# Tuning a minibinder against the ribosomal silencing factor RsfS

RsfS is a bacterial protein that binds the large ribosomal subunit and keeps it from joining the small one. The site considered here spans several of its strands, the neighboring loops and a helical stretch near its C-terminus.

Target sequence: MKDKSFKIIENSLEDIKALDTKVLNLQKLNTFTDTLLITSGSSSTHMSAISDRVIDDLKKNKIPIQSVQGKNSSDWILLDLGNIVINIMSVSARQYYDLESLWDDSLA

Starting binder, a helical protein of 71 residues: SEAIMEAIAALFEALERGEDLREVIEETGLSREDMKEAIREAMIILLSSGRGSLEDIMKVADLLAEYRKEQ

In silico complex, binder last:
């Protein structure tokens, strides 16, 4: 069973129709963050709405948010909960930076 | 990999000091493949630490994209 915070985030993203959500489990790595979440908005307005919805739902459930970065960015908004980091990216930025392949050691 | 680890540390020091990351990585004397690996590892650390600034994350991400495209 996944963490309460993750379930809330998952529901928030589904309700606001975030695009192509991918979850990377980093628990086996010696890292501070257990879960890296990457999702997309169709526009800067949609990205902002995704961010607002996730923030609001976490606050309603009394889950603290450590930082929000890039809130008005058209390319990349980062929400840091500590154990979960949420990356809300434009489709073009997500394709350009290709964060998902960083952990694909099969290419190395 | 000792050289790659030192390059990763140099990149983080450069971020803290506001130094040019391309200059720092090129001064390491590493092969292009090893430079790309060091940049990739720094990116993984920044994304997975939860404490890197988005500004720093984007600087390293831009550098990585340059090294992927040029070759």
């Amino acid at each position: 069973m996944k963490d309460k915070s993750f379930k809330i985030i998952e529901n928030s993203l589904e309700d606001i129709k975030a695009l192509d959500t991918k979850v990377l489990n980093l628990q086996k790595l010696n890292t501070f963050t257990d879960t890296l979440l990457i999702t997309s908005g169709s526009s800067s307005t949609h990205m902002s709405a995704i961010s607002d919805r996730v923030i609001d739902d976490l606050k309603k459930n009394k889950i603290p948010i450590q930082s929000v970065q890039g809130k008005n960015s058209s390319d990349w908004i980062l929400l840091d909960l500590g154990n979960i980091v949420i990356n809300i990216m434009s489709v073009s930025a997500r394709q350009y930076y290709d964060l998902e392949s960083l952990w694909d050691d099969s290419l190395a | 990999s000792e050289a790659i680890m030192e390059a990763i540390a140099a990149l983080f020091e450069a971020l803290e000091r506001g130094e040019d990351l391309r200059e720092v990585i090129e001064e390491t004397g590493l092969s292009r493949e090893d430079m790309k690996e060091a940049i990739r590892e720094a990116m993984i650390i920044l994304l997975s630490s939860g404490r890197g600034s988005l500004e720093d994350i984007m600087k390293v991400a831009d550098l990585l994209a340059e090294y992927r495209k040029e070759q």

Nothing here was measured: every structure and every effect on binding is a computational prediction.

The binder meets the target with helices 3 and 4. Helix 3 lies against the target's T31, L99, L102 and W103, while helix 4 runs past its Q69, W76, Y96 and Y97. Each mutant is built on, and compared with, the best design so far, called the template. Swaps always refer to binder residues.

## The turn between helices 3 and 4

S49L+L54D scores far below the template. The binder's S49 only grazes the target's F32 and T33, but L54, on helix 4, rests against the target's Q69, W76 and L78. The mutant has no reliable docked position, so its contacts cannot be read. Burying a charged aspartate on this largely nonpolar patch is a plausible cause, though S49L may contribute.

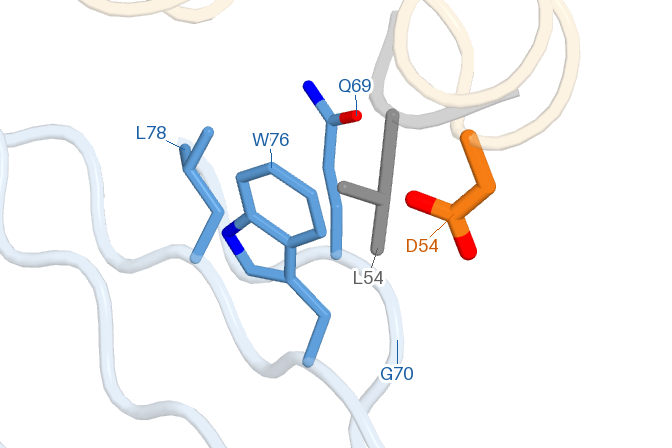
L54D beside the target's Q69, W76 and L78, with the old side chain in gray, the new one in orange and target residues in blue. In every panel, a dashed line is a polar contact in that particular model; the description keeps to bonds found in a majority of the models.

G52L+K69F leaves predicted binding unchanged. In the binder's loop, L52 reaches the target's L78, D80 and V85 and makes a backbone hydrogen bond with its Q69, which glycine only brushed. On helix 4, F69 settles against the target's Y96. The added contact brings no net gain, and the template stays.

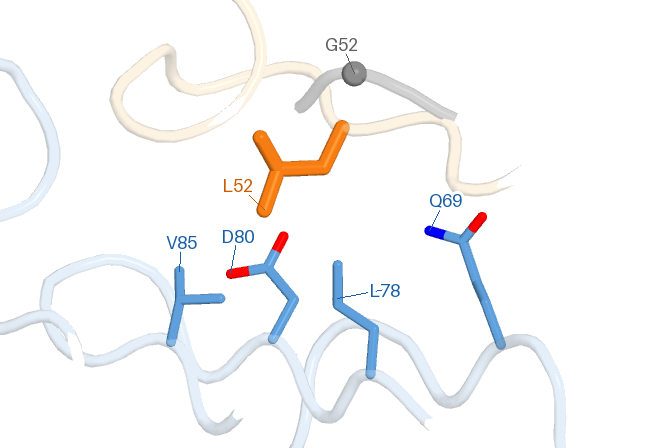
G52L with the target's Q69, L78, D80 and V85.

## Along the target's helical stretch

With R40Q+R68I+K69I, predicted affinity decreases. On helix 3, Q40 lies against the target's L102 as arginine did. On helix 4, I68 loses arginine's hydrogen bonds to the target's S101 and Y97 backbone, and I69 gives up a faint contact with Y96. The lost bonds are the most visible change, but any of the swaps could be responsible.

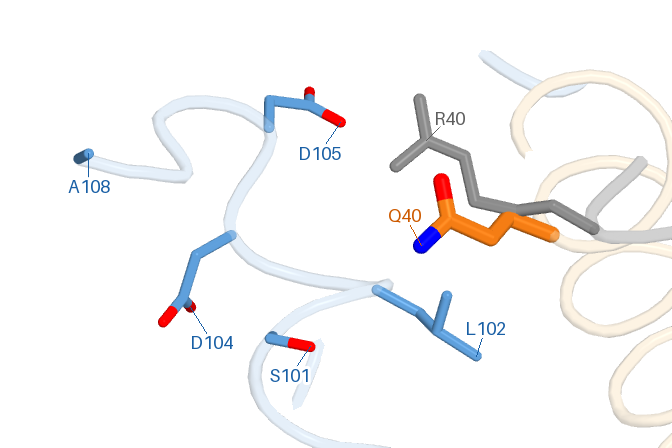
R40Q near the target's S101, L102 and D105.

R51E+L64V scores level with the template. Loop position 51 has no lasting target contact with either charge, and position 64 on helix 4 only skims the target's L102 with either side chain. The binder's A61 picks up contact with the target's W76, to no evident benefit.

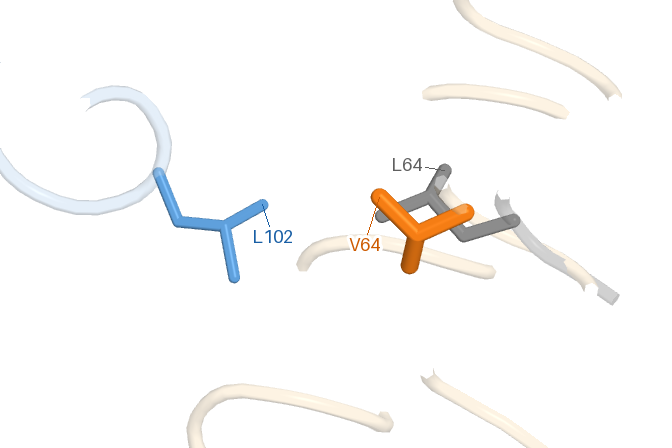
L64V and the target's L102.

Predicted binding is also unchanged for D62E+K69E. The binder's D62 hydrogen-bonds to the target's Y97, whereas the longer glutamate bonds to and leans on Y96, apparently an even trade. Position 69 remains at the fringe of Y96 despite its reversed charge.

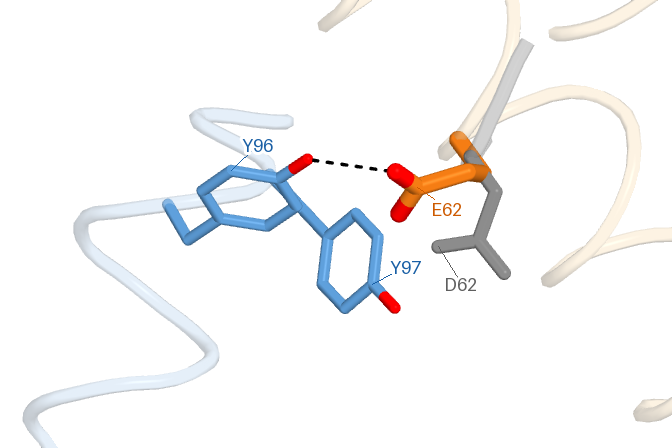
D62E beside the target's Y96 and Y97.

R40K+K69N makes no real difference to predicted affinity. K40 keeps the contact with the target's L102 and adds a salt bridge to its D105, while N69 loses touch with the target. Exposed salt bridges often gain little because water competes for both charges, which may be the case here.

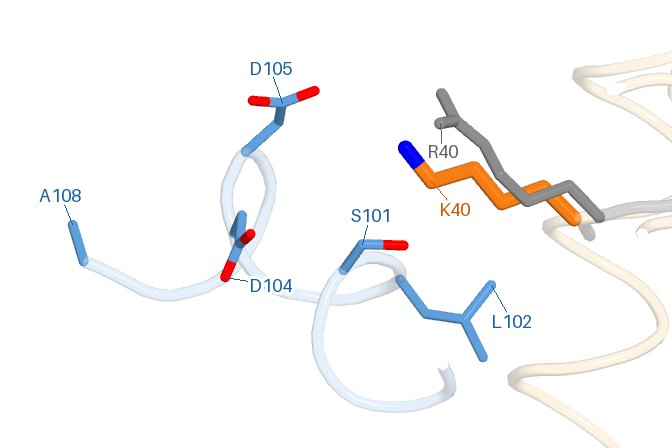
R40K with the target's L102, D104 and D105.

## The aromatic patch and its surroundings

M58K+A65V scores above the template. On helix 4, K58 still lies on the target's W76, as methionine did, and adds a salt bridge to D75. Lysine suits such a spot, with a hydrocarbon stem for the ring and a charged tip for the acid. V65 covers the target's Y96 and Y97, where alanine reached only Y96. Either swap may supply the gain, and both enter the template.

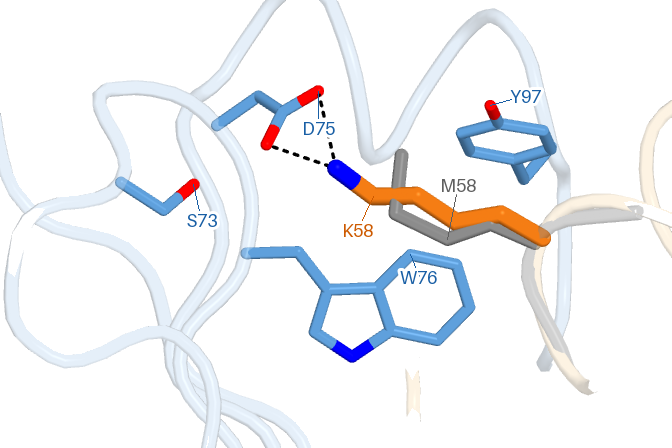
M58K with the target's D75, W76 and Y97.

Predicted affinity increases with M35Q+A61G. Position 35 on helix 3 has no stable target contact before or after, and G61 on helix 4 retains only a trace of alanine's contact with the target's Y97. The contacts do not explain this gain. Both swaps are carried forward.

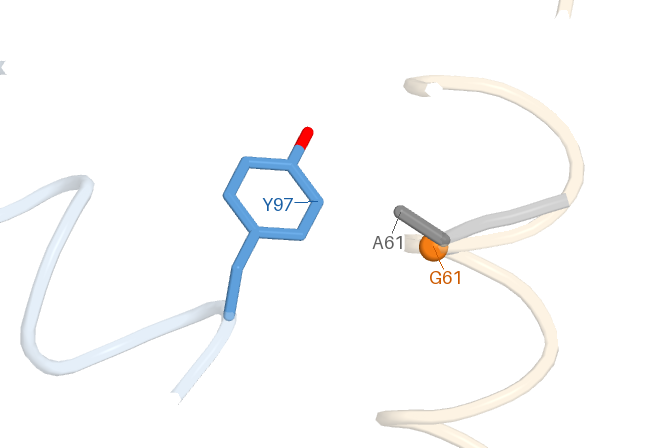
A61G next to the target's Y97.

For R40F+R51L+D62R, predicted binding is reduced. In the current template, R40 hydrogen-bonds to the backbone of the target's L102, and R51 rests on its F32. F40 replaces that bond with packing against L102 and S106, and L51 loses F32. R62 lies against the target's Y96 and gives up the hydrogen bond to Y97. These losses may add up, but their shares are unknown.

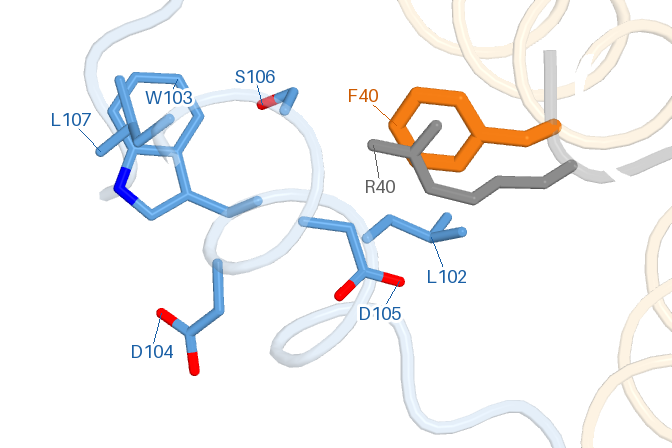
R40F near the target's L102, D105 and S106.

R51E+L54F+L64S lowers predicted affinity sharply. E51 loses the target's F32, and S64 stays at the margin of L102. F54 keeps leucine's contacts with the target's Q69 and W76 and adds G70, while the binder's R68 gains a salt bridge and a backbone hydrogen bond with the target's D98. The contacts thus offer little explanation. R51E was tolerated in an earlier template, so suspicion falls on a poorly fitting ring at 54 or on serine weakening the binder's own packing.

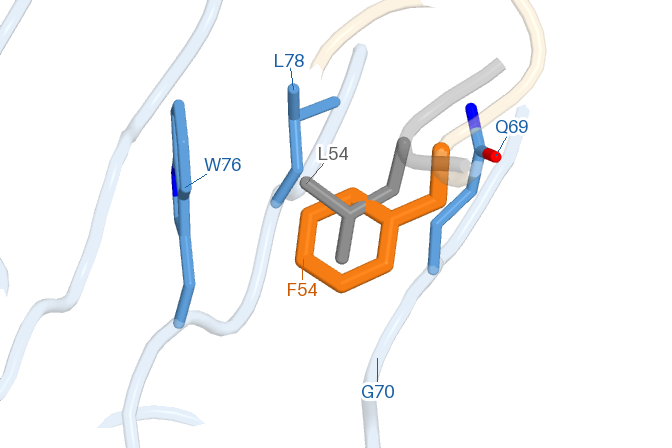
L54F among the target's Q69, G70, W76 and L78.

K58M+G61A+V65A, which restores the starting residues at these positions, scores below the template. M58 keeps the target's W76 but loses the salt bridge to D75, and A65 touches Y96 but no longer Y97. A61 regains contact with Y97 and the binder's K69 settles on Y96, without making up the difference. This supports K58, G61 and V65 as a group, and they stay.

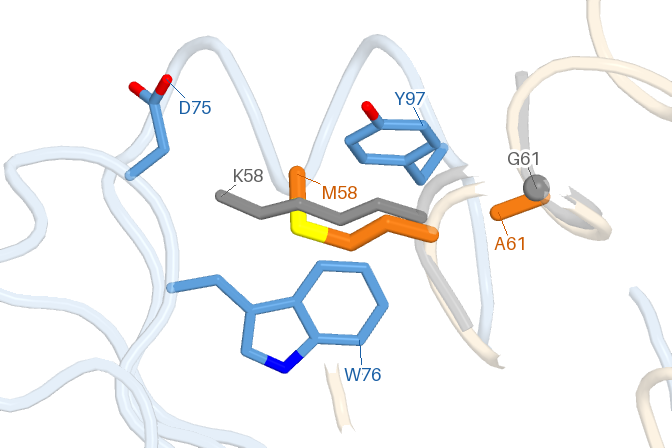
K58M and G61A with the target's D75, W76 and Y97.

## The ends of helix 3

Predicted binding is improved by E33R+K36Y+S48V, all on helix 3. Positions 33 and 36 previously had no lasting target contact. Now R33 brushes the target's L107 and A108, and Y36 lies against L107. At the far end, V48 keeps serine's contact with the target's T31 and part of its hydrogen bonding to T33, while also reaching L26 and W103. Added nonpolar packing at both ends is a reasonable explanation, though no swap is tested alone. All three join the template.

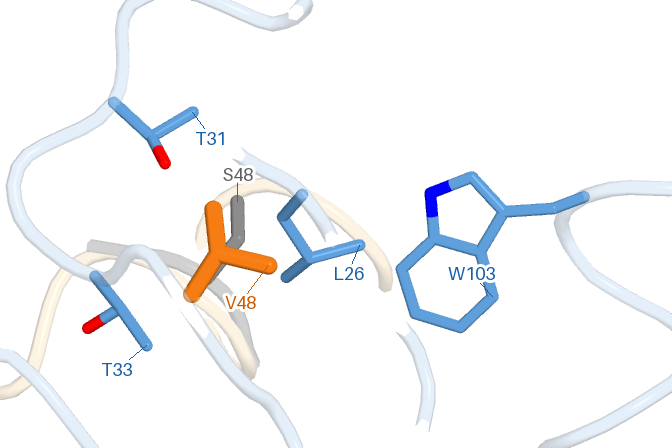
S48V with the target's L26, T31, T33 and W103.

## Away from the contact surface

E2R+R51K scores about the same as the template. Position 2 is on helix 1, off the interface, and in this template loop position 51 makes no persistent target contact as either arginine or lysine.

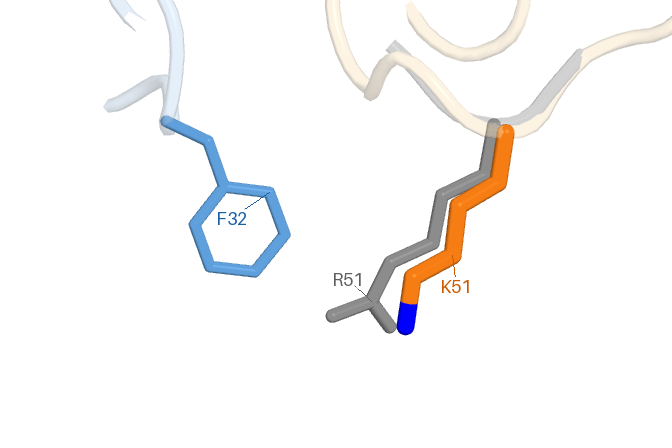
R51K and the target's F32.

I8V+L46M likewise leaves predicted affinity where it was. These conservative swaps, on helices 1 and 3, keep both positions nonpolar, and neither engages the target before or after.

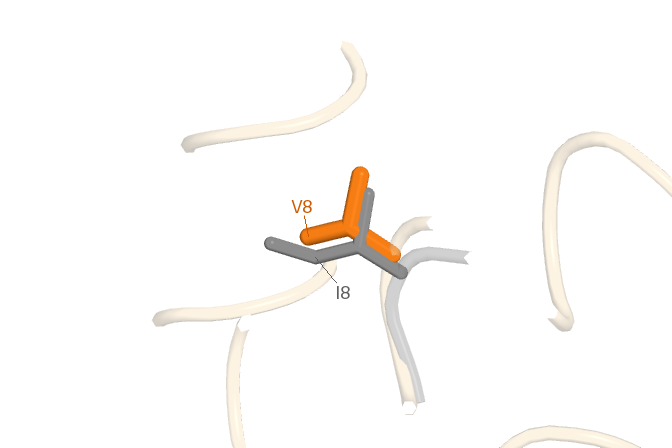
I8V, with no target residue close enough to be drawn.

## Facing the target's C-terminal tail

With Y36F+R40I, predicted binding is unchanged. F36 loses tyrosine's contact with the target's L107 and only grazes D105. I40 lies against the target's L102 and D105 but cannot make arginine's hydrogen bond. Meanwhile the binder's L64 closes on L102, and its R68 bonds to the backbone of the target's D98, perhaps compensating.

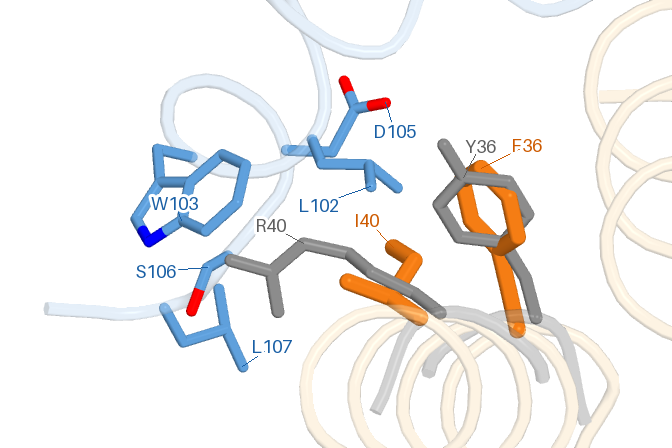
R40I and Y36F near the target's L102, D105 and L107.

E37L+R68L scores on a par with the template. On helix 3, L37 reaches the target's A108, where glutamate had no contact. L68 merely brushes the target's L107 and loses the hydrogen bonds to Y97 and S101, and the binder's R40 loses its bond to L102. The R68 bonds therefore appear dispensable in this setting, which cautions against blaming them alone for the drop with R40Q+R68I+K69I.

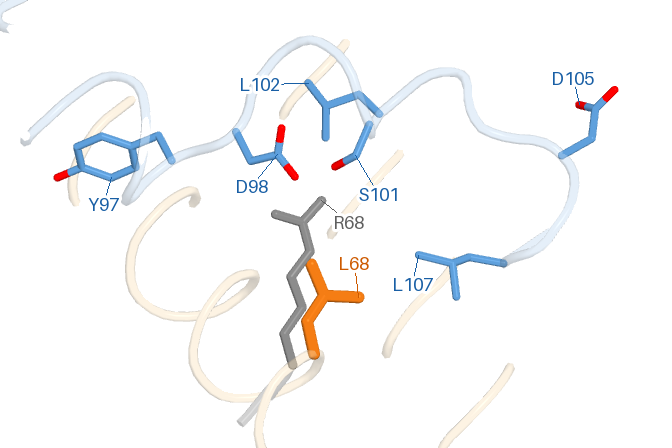
R68L with the target's Y97, S101 and L107.

## Around the target's W76

Predicted affinity decreases steeply with L47I+K58W. On helix 3, L47 lies against the target's W76 and L99, whereas I47 keeps L99 and exchanges W76 for the target's L36. W58 still touches W76 but forfeits the salt bridge to D75. That loss, the bulk of tryptophan or the altered shape at 47 could each contribute.

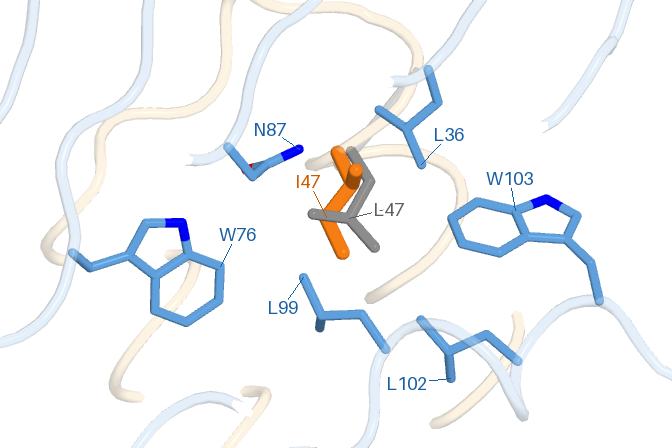
L47I among the target's L36, W76, L99 and W103.

L47V+V65T leaves predicted binding essentially unchanged, and the template is kept. V47 touches the target's L36 in place of W76 and L99. T65 stays on the target's Y96 and hydrogen-bonds to its backbone, but loses Y97. The binder's K58 picks up that ring, and its D62 gains a hydrogen bond to Y96. Since position 47 can give up W76 here without a net cost, K58W becomes the likelier culprit in the previous mutant, though this remains an inference.

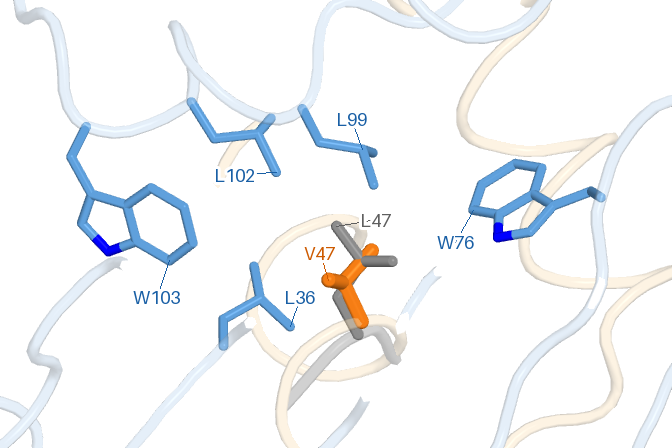
L47V with the target's L36, W76 and L99.

## What the target wants from a binder

The best design carries E33R+M35Q+K36Y+S48V+M58K+A61G+A65V. It scores far above the starting binder, and its interface is predicted with confidence.

Final sequence: SEAIMEAIAALFEALERGEDLREVIEETGLSRRDQYEAIREAMIILLVSGRGSLEDIKKVGDLLVEYRKEQ

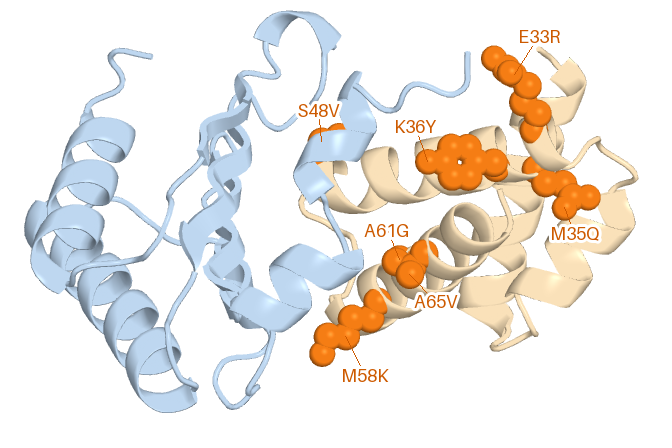
The final complex, with the target in pale blue, the binder in pale orange and side chains that differ from the start as orange spheres.

The predictions favor a nonpolar face on helix 3. The binder's M43, I44, L47 and V48 together cover the target's L26, T31, W76, L99, L102 and W103, although M43 and I44 were never varied. Y36 extends this face to the target's L107.

On helix 4, they favor leucine at 54, alongside I57, against the target's W76, and lysine at 58 to span W76 and D75. Beside the target's Y96 and Y97, the preferred residues are small: glycine at 61 and valine at 65, with threonine tolerated there. These preferences all come from combined swaps.

The binder's R40, D62 and R68 supply hydrogen bonds around the rim, yet each can be replaced in at least one mutant without a predicted loss. Positions 51 and 69 also accept varied side chains.

The swaps to be most wary of are aspartate or phenylalanine at 54 and tryptophan at 58, each part of a mutant with a large predicted loss. Added contacts alone are a poor guide, since several mutants gain them without scoring any higher.